How does a binder grip a surface where greasy side chains sit right beside charged ones? At this site on an N-acetyltransferase from Vibrio, leucines, isoleucines and valines mingle with glutamates and lysines across helices, strands and loops. The binder was a nanobody of 123 residues. All structures and binding effects described here were computed, not measured.

Target sequence: MKVHRAASDINVRSVRESDTTSLFKNYLGREETTQYLARKAFANEDEVSVALKKWSQSNLKTSSKIKVSVAECNQTSEVIGMLVFIFNGTHAEIHFGISPDHQNRGLATQLCLVGIEILKGSGISEIRTHPYVNHVASIRVLEKCGFVKTGVLSEYIVFPAMGNVYQDCVDMRLHLKGDIPNAFSNN

Starting nanobody: QVQLQESGGGLVQPGGSLRLSCAASGDTFNIEVMGWYRQAPGHQRELVAVKALGGVAVYTESVKGRFTISRDNARKMVYLQMNSLKPEDTAVYYCNANVLVDRRGRPELYDYWGQGTQVTVSS

The two are predicted to dock like this:
């Protein structure tokens, strides 16, 4: 009889160099996650290690525009996803993904929602992202999280899995009101 | 239309523990994220910990390892267990809930806030 143990909690935290093996196995080395990403899958753990060293060191600098976090399963200590912010003045981009082995559990939506909460505390006024125009599932997740389509970014980015041609993306935005209570919270 | 009521604040010595509770009432059907923020005198309100309905959580770095957020989704409760308290943790702690409201195919995210509960860590 096999005993199946469900993960109870997933924690978002800054990436660490020690995440190399887990992140390669579960996410960065997985070709099926890159269909709509502006990168290829990482070829080996050495490439991941180099990237994680750079990202973890960059996270420590207050001047850095990029913040890289991971989604860690508390029971297994395995990293099963990533959450990335790119800051630009009063707005930030959000990018996120979950291991293909953990799909269909609502984790991408949840990761997006907690990412929004982190950004509310960062002093920015708007969150932006730009999924491939035909990535219907990603667009739907973003809409559920309150993002609205504001336009199309024509010939915006190359997705290596789709060849060497620039592709259209949807310009999706979420305006932040900060921590101002709405009218009901004062009654 | 969501009301939040915090409890469990108080005065505690450094190294002590407190457990904050927050009950959500009203139209609680679509609460997606619940959590805790805090505001010390002369500072802006800051995130402490939040937890999504399906268990994804984030903590601010200064409380990591000392504070634990948990939710009882059926009872619409969120808790913050605060261990190893320091004077720097002194603040008013606010419960927060994010509610996703779909208005004819247009989702909107609303924040609701409690009135706050004072936590004071001093000898």
């Amino acid at each position: 009889m096999k005993v199946h143990r469900a993960a109870s909690d997933i924690n978002v935290r800054s990436v660490r160099e020690s995440d190399t093996t887990s992140l390669f196995k579960n996410y960065l080395g997985r070709e099926e996650t890159t269909q709509y990403l502006a990168r290829k899958a990482f070829a080996n753990e050495d490439e991941v290690s180099v990237a994680l060293k750079k990202w973890s060191q960059s996270n420590l600098k207050t001047s850095s525009k990029i913040k890289v976090s991971v989604a860690e399963c508390n029971q297994t200590s395995e990293v099963i996803g990533m959450l990335v912010f790119i800051f630009n003045g009063t707005h930030a981009e959000i990018h996120f993904g979950i291991s293909p082995d953990h799909q269909n559990r609502g984790l991408a939506t949840q990761l997006c929602l907690v990412g929004i909460e982190i950004l509310k505390g960062s002093g920015i006024s708007e969150i932006r992202t730009h999924p491939y125009v035909n990535h219907v599932a990603s667009i739907r997740v973003l809409e559920k999280c309150g993002f609205v389509k504001t336009g199309v970014l024509s010939e915006y980015i190359v997705f290596p899995a789709m060849g060497n041609v620039y592709q259209d993306c949807v310009d999706m935005r979420l305006h932040l009101k900060g921590d101002i209570p709405n009218a009901f919270s004062n009654n | 239309q969501v009301q939040l009521q915090e409890s469990g604040g108080g005065l505690v010595q450094p190294g002590g523990s407190l457990r904050l509770s927050c009950a959500a009432s009203g139209d609680t059907f679509n609460i997606e994220v619940m959590g805790w923020y805090r505001q010390a005198p002369g500072h802006q309100r800051e995130l402490v910990a939040v937890k999504a309905l399906g268990g994804v959580a984030v903590y601010t770095e200064s409380v990591k390892g000392r504070f634990t957020i948990s939710r009882d989704n059926a009872r619409k409760m969120v808790y913050l267990q605060m261990n190893s308290l320091k004077p720097e943790d002194t603040a008013v702690y606010y419960c927060n809930a994010n509610v996703l409201v779909d208005r004819r195919g247009r989702p909107e995210l609303y924040d609701y806030w409690g009135q706050g509960t004072q936590v004071t860590v001093s000898s």

Residues are numbered sequentially along each chain, without an antibody numbering scheme. Each mutant made one replacement in the working design, the best nanobody up to that point.

## Mutant 1: P107M

In the binder's CDR3 loop, P107M replaced a proline that rested against the target's Glu143. Predicted binding was essentially unchanged, and the proline stayed. Methionine leaned on the neighboring Lys144 instead, apparently an even trade.

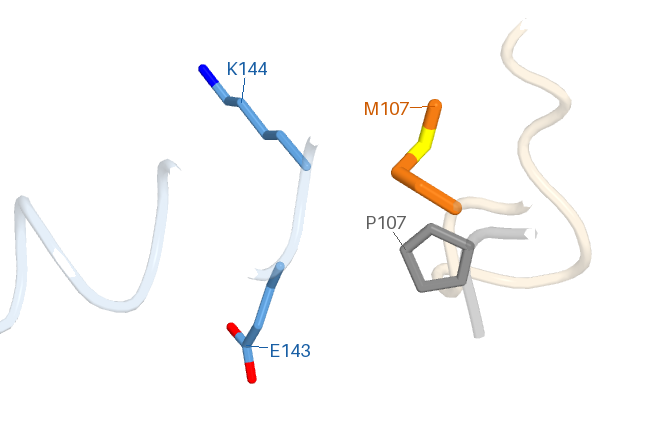
P107M near the target's Glu143 and Lys144, with the old side chain in gray, the new one in orange and target residues in blue. In every panel, a dashed line is a polar contact in that particular model; some don't hold up in repeat predictions, and the text doesn't count them.

## Mutant 2: Y112I

Y112I swapped out a CDR3 tyrosine that had no consistent contact with the target. The mutant was a far poorer predicted binder and was dropped. It could not be placed reliably on the target. Direct contacts don't explain this, though the tyrosine may have supported the loop's shape.

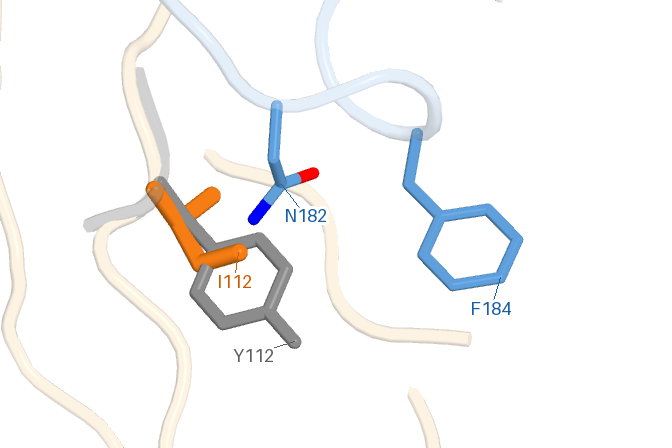
Y112I overlaid on the earlier pose, with the target's Asn182 and Phe184.

## Mutant 3: D111F

Asp111 in CDR3 formed a salt bridge with the target's Lys120, but also lay close to the like-charged Glu117. Its replacement, D111F, was predicted to stabilize the complex and entered the working design.

Phenylalanine packed against Lys120 and Leu176, while the binder's Leu100 and Leu109 gained contacts with the target's Cys145 and Ile116, respectively. A lysine has a long hydrocarbon stem that a ring can lie against. That packing, plus relief from charge repulsion, probably outweighed the lost salt bridge.

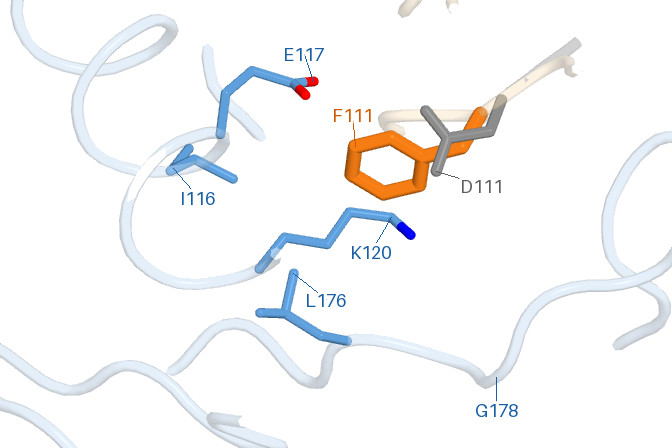
D111F among the target's Ile116, Glu117, Lys120 and Leu176.

## Mutant 4: G54R

G54R put arginine in place of a CDR2 glycine whose backbone hydrogen-bonded to the target's Gln110. This was predicted to destabilize the complex severely, so glycine was retained. No dependable binding pose emerged, perhaps because a long, charged side chain could not fit where the loop approached the helix.

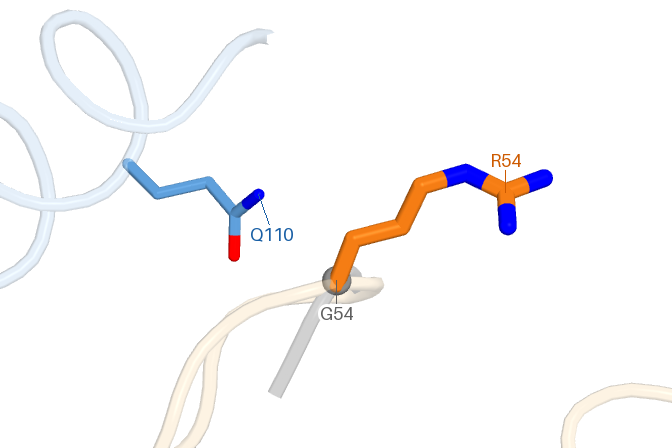
G54R overlaid on the earlier pose beside the target's Gln110.

## Mutant 5: E108W

Glu108 in CDR3 made no lasting contact with the target. With E108W, the nanobody became a much poorer predicted binder, and the replacement was discarded. Tryptophan reached the target's Lys177, but the pose shifted and the binder's Lys51 lost its salt bridge to the target's Asp9. The new contact seems to have come at the expense of the overall fit.

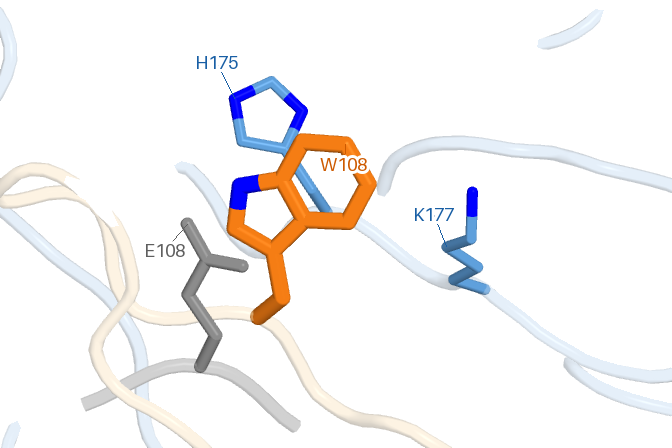
E108W near the target's His175 and Lys177, with the earlier binder overlaid on the new pose.

## Mutant 6: F111L

F111L exchanged the CDR3 ring lying against the target's Lys120 and Leu176 for a smaller hydrophobic group. A large destabilization was predicted, and phenylalanine stayed.

Leucine kept the Lys120 contact but lost Leu176. The pose moved, separating the binder's Leu47 from the target's Glu117 and breaking the backbone hydrogen bonds from the binder's Gly54 and Gly55 to the target's Gln110. Removing the original negative charge was evidently not the whole story: the ring's reach and shape probably mattered too.

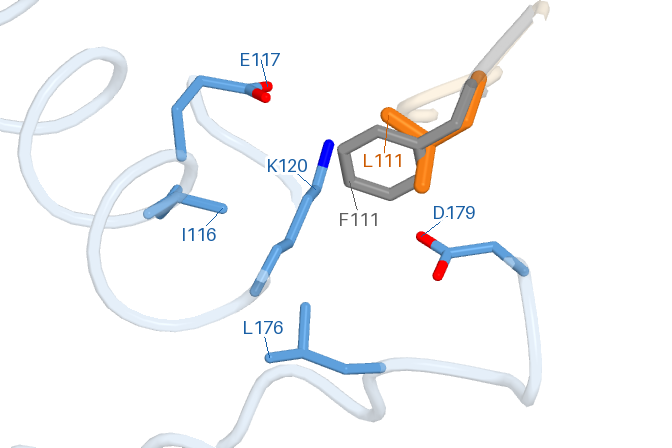
F111L with the target's Ile116, Glu117, Lys120, Leu176 and Asp179.

## Mutant 7: R106L

Arg106 in CDR3 only grazed the target's Val148. Replacing it, in R106L, gave a far poorer predicted binder that was set aside. The mutant had no trustworthy pose, and so faint an original contact does not account for the loss.

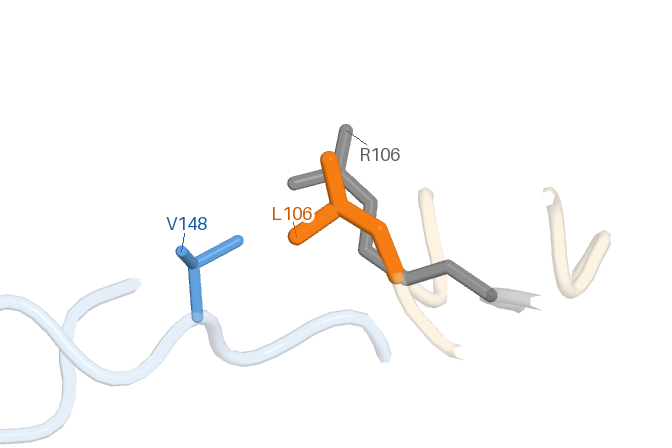
R106L overlaid on the earlier pose near the target's Val148.

## Mutant 8: L109A

L109A shortened a CDR3 leucine that packed against the target's Leu113 and Ile116. The complex was predicted to be strongly destabilized, so leucine remained.

Alanine merely brushed the target's Cys145. In a shifted pose, the binder's Trp113 picked up the target's Pro181, but the binder's Gly55 and Val56 lost their hydrogen bonds to Gln110, and its Leu100 left Cys145. The leucine likely anchored the loop on this hydrophobic patch.

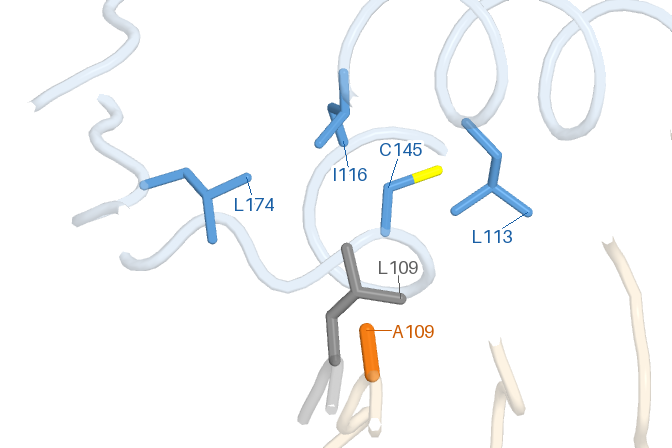
L109A facing the target's Leu113, Ile116, Cys145 and Leu174.

## Mutant 9: V56H

Val56 in CDR2 nestled against the target's Ile10, Gln110 and Val114, and its backbone hydrogen-bonded to Gln110. V56H was predicted to destabilize the complex sharply and was not kept. No convincing pose was found. A larger, polar ring may have been too much for this mostly greasy space between strand and helix.

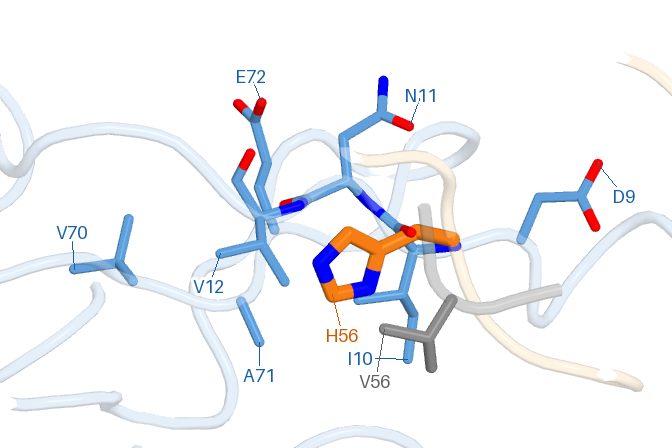
V56H overlaid on the earlier pose, with target residues including Asp9, Ile10, Asn11 and Val12.

## Mutant 10: N98L

N98L replaced a CDR3 asparagine that hydrogen-bonded to the target's Glu117. The result was a better predicted binder, which became the working design.

Leucine packed against the same glutamate. The binder's Arg106 settled onto the target's Val148, although the binder's Val33 and Leu100 lost contact with the target's Leu113 and Lys144, respectively. Hydrogen bonds must compete with water, so covering the glutamate's carbon stem may have been worth more than bonding to its tip.

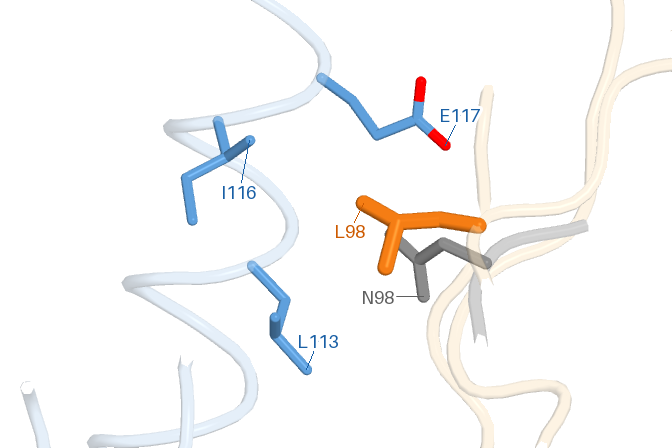
N98L beside the target's Leu113, Ile116 and Glu117.

## Mutant 11: A57Y

Ala57 in CDR2 paired with the target's Ile10 and Val12 through backbone-to-backbone hydrogen bonds. A57Y was predicted to stabilize the complex and was carried forward.

Tyrosine preserved that pairing, packed against the target's Asp9, Ile10, Asn11 and Asn74, and hydrogen-bonded to Asn74. The binder's Gly55 also gained a backbone bond to Ile10. A broad ring with a polar tip plausibly suited this rather polar surface, which alanine had left uncovered.

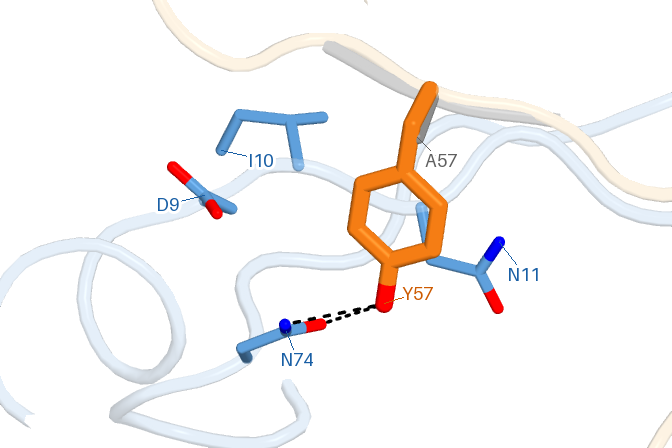
A57Y with the target's Asp9, Ile10, Asn11 and Asn74.

## Mutant 12: V56A

V56A trimmed the CDR2 valine touching the target's Ile10, Gln110 and Val114. Predicted stability hardly moved, and valine was retained. Alanine kept the packing and backbone bond with Gln110 but gave up the other two contacts, and the binder's Gly54 lost its bond to Gln110. Taken with the histidine result, this suggests that the position tolerated shrinking more readily than polar bulk.

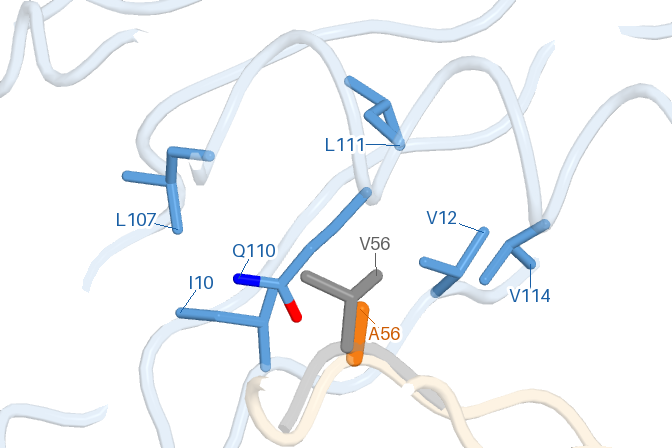
V56A among target residues including Ile10, Gln110 and Val114.

## Mutant 13: P107D

By now, Pro107 in CDR3 lay against the target's Lys144. P107D produced neither a better nor a poorer predicted binder, leaving the working design as it was. Aspartate packed on that lysine without forming a salt bridge, and the binder's Leu98 gained the target's Leu113. Since methionine had also been tolerated, this position seemed to have little chemical preference.

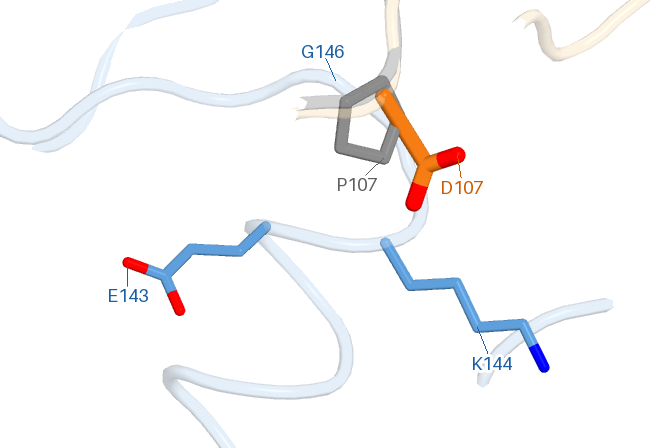
P107D near the target's Glu143, Lys144 and Gly146.

## Mutant 14: G54S

G54S added a small side chain to the CDR2 glycine whose backbone bonded to the target's Gln110. The predicted effect was neutral, and glycine stayed. Serine packed on Gln110, and the binder's Leu53 gained a backbone bond to it as Gly55 lost one. The binder's Trp113 also left the target's Asp179. The loop could apparently adjust to serine, so arginine's trouble was more likely its size or charge than a strict need for glycine.

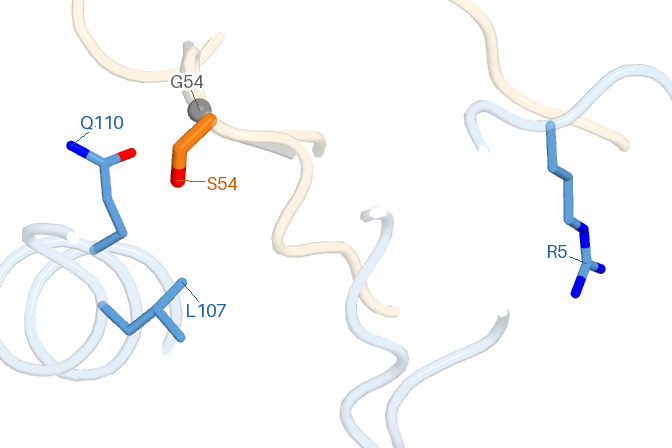
G54S with the target's Arg5, Leu107 and Gln110.

## Mutant 15: L100V

Leu100 in CDR3 touched the target's Leu113 and Cys145. With L100V, predicted stability remained about level, and the replacement was not adopted. Valine held only Leu113, but the binder's Leu98 also reached that residue and its Leu109 took up Cys145. These neighbors may have compensated for the shorter side chain.

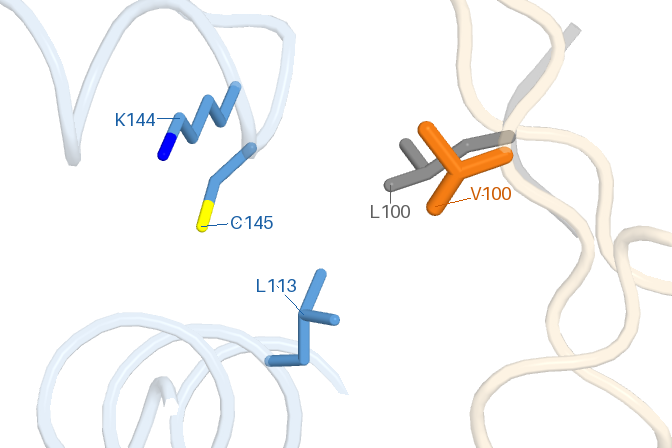
L100V with the target's Leu113, Lys144 and Cys145.

## Mutant 16: V33L

V33L lengthened a CDR1 valine resting on the target's Glu117. The mutant was a comparable predicted binder, so valine remained. Leucine spread across the target's Leu113, Val114 and Glu117, while the binder's Leu47 and Trp113 lost the target's Glu117 and Asp179, respectively. The gains and losses appear to have canceled.

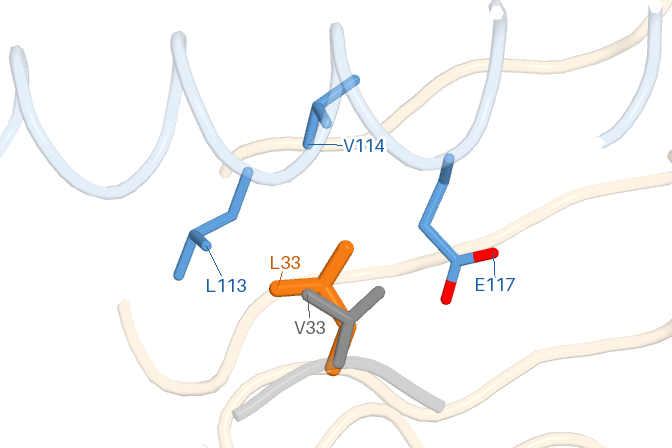
V33L against the target's Leu113, Val114 and Glu117.

## What the target wants

The best design combined D111F, N98L and A57Y, and was a far better predicted binder than the starting nanobody.

Final nanobody: QVQLQESGGGLVQPGGSLRLSCAASGDTFNIEVMGWYRQAPGHQRELVAVKALGGVYVYTESVKGRFTISRDNARKMVYLQMNSLKPEDTAVYYCNALVLVDRRGRPELYFYWGQGTQVTVSS

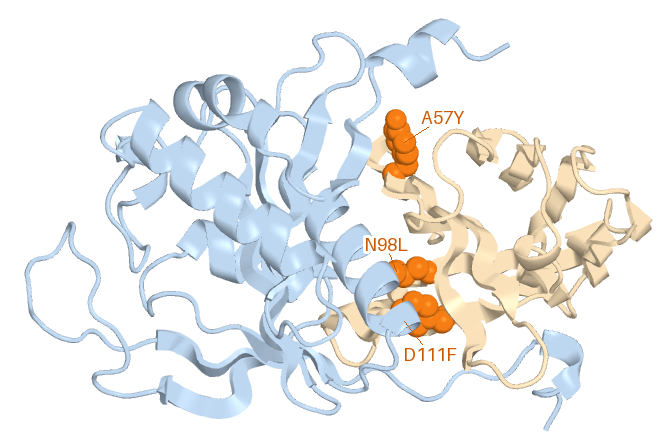
The final complex, with the target in pale blue, the binder in pale orange and the side chains that differ from the start as orange spheres.

The predictions favor hydrophobic packing along the target's helix, even beside its charges. In the binder's CDR3, that means an aromatic ring at 111 spanning the target's Lys120 and Leu176, leucine at 98 against Glu117, and a substantial aliphatic side chain at 109 on Ile116. The framework's Tyr37 still supplied hydrogen bonding to the target's Glu117.

In CDR2, they favor backbone bonds to the target's Ile10, Val12 and Gln110, with small side chains at binder positions 54 and 56 and tyrosine at 57 reaching the target's Asn74. Binder positions 33, 100 and 107 tolerated the alternatives tried.

They argue against bulky polar residues at 54 or 56, and against shrinking 109 or 111. They also caution against treating the binder's Arg106, Glu108 and Tyr112 as free to change: each had little or no target contact, yet the one replacement tried at each sharply weakened predicted binding.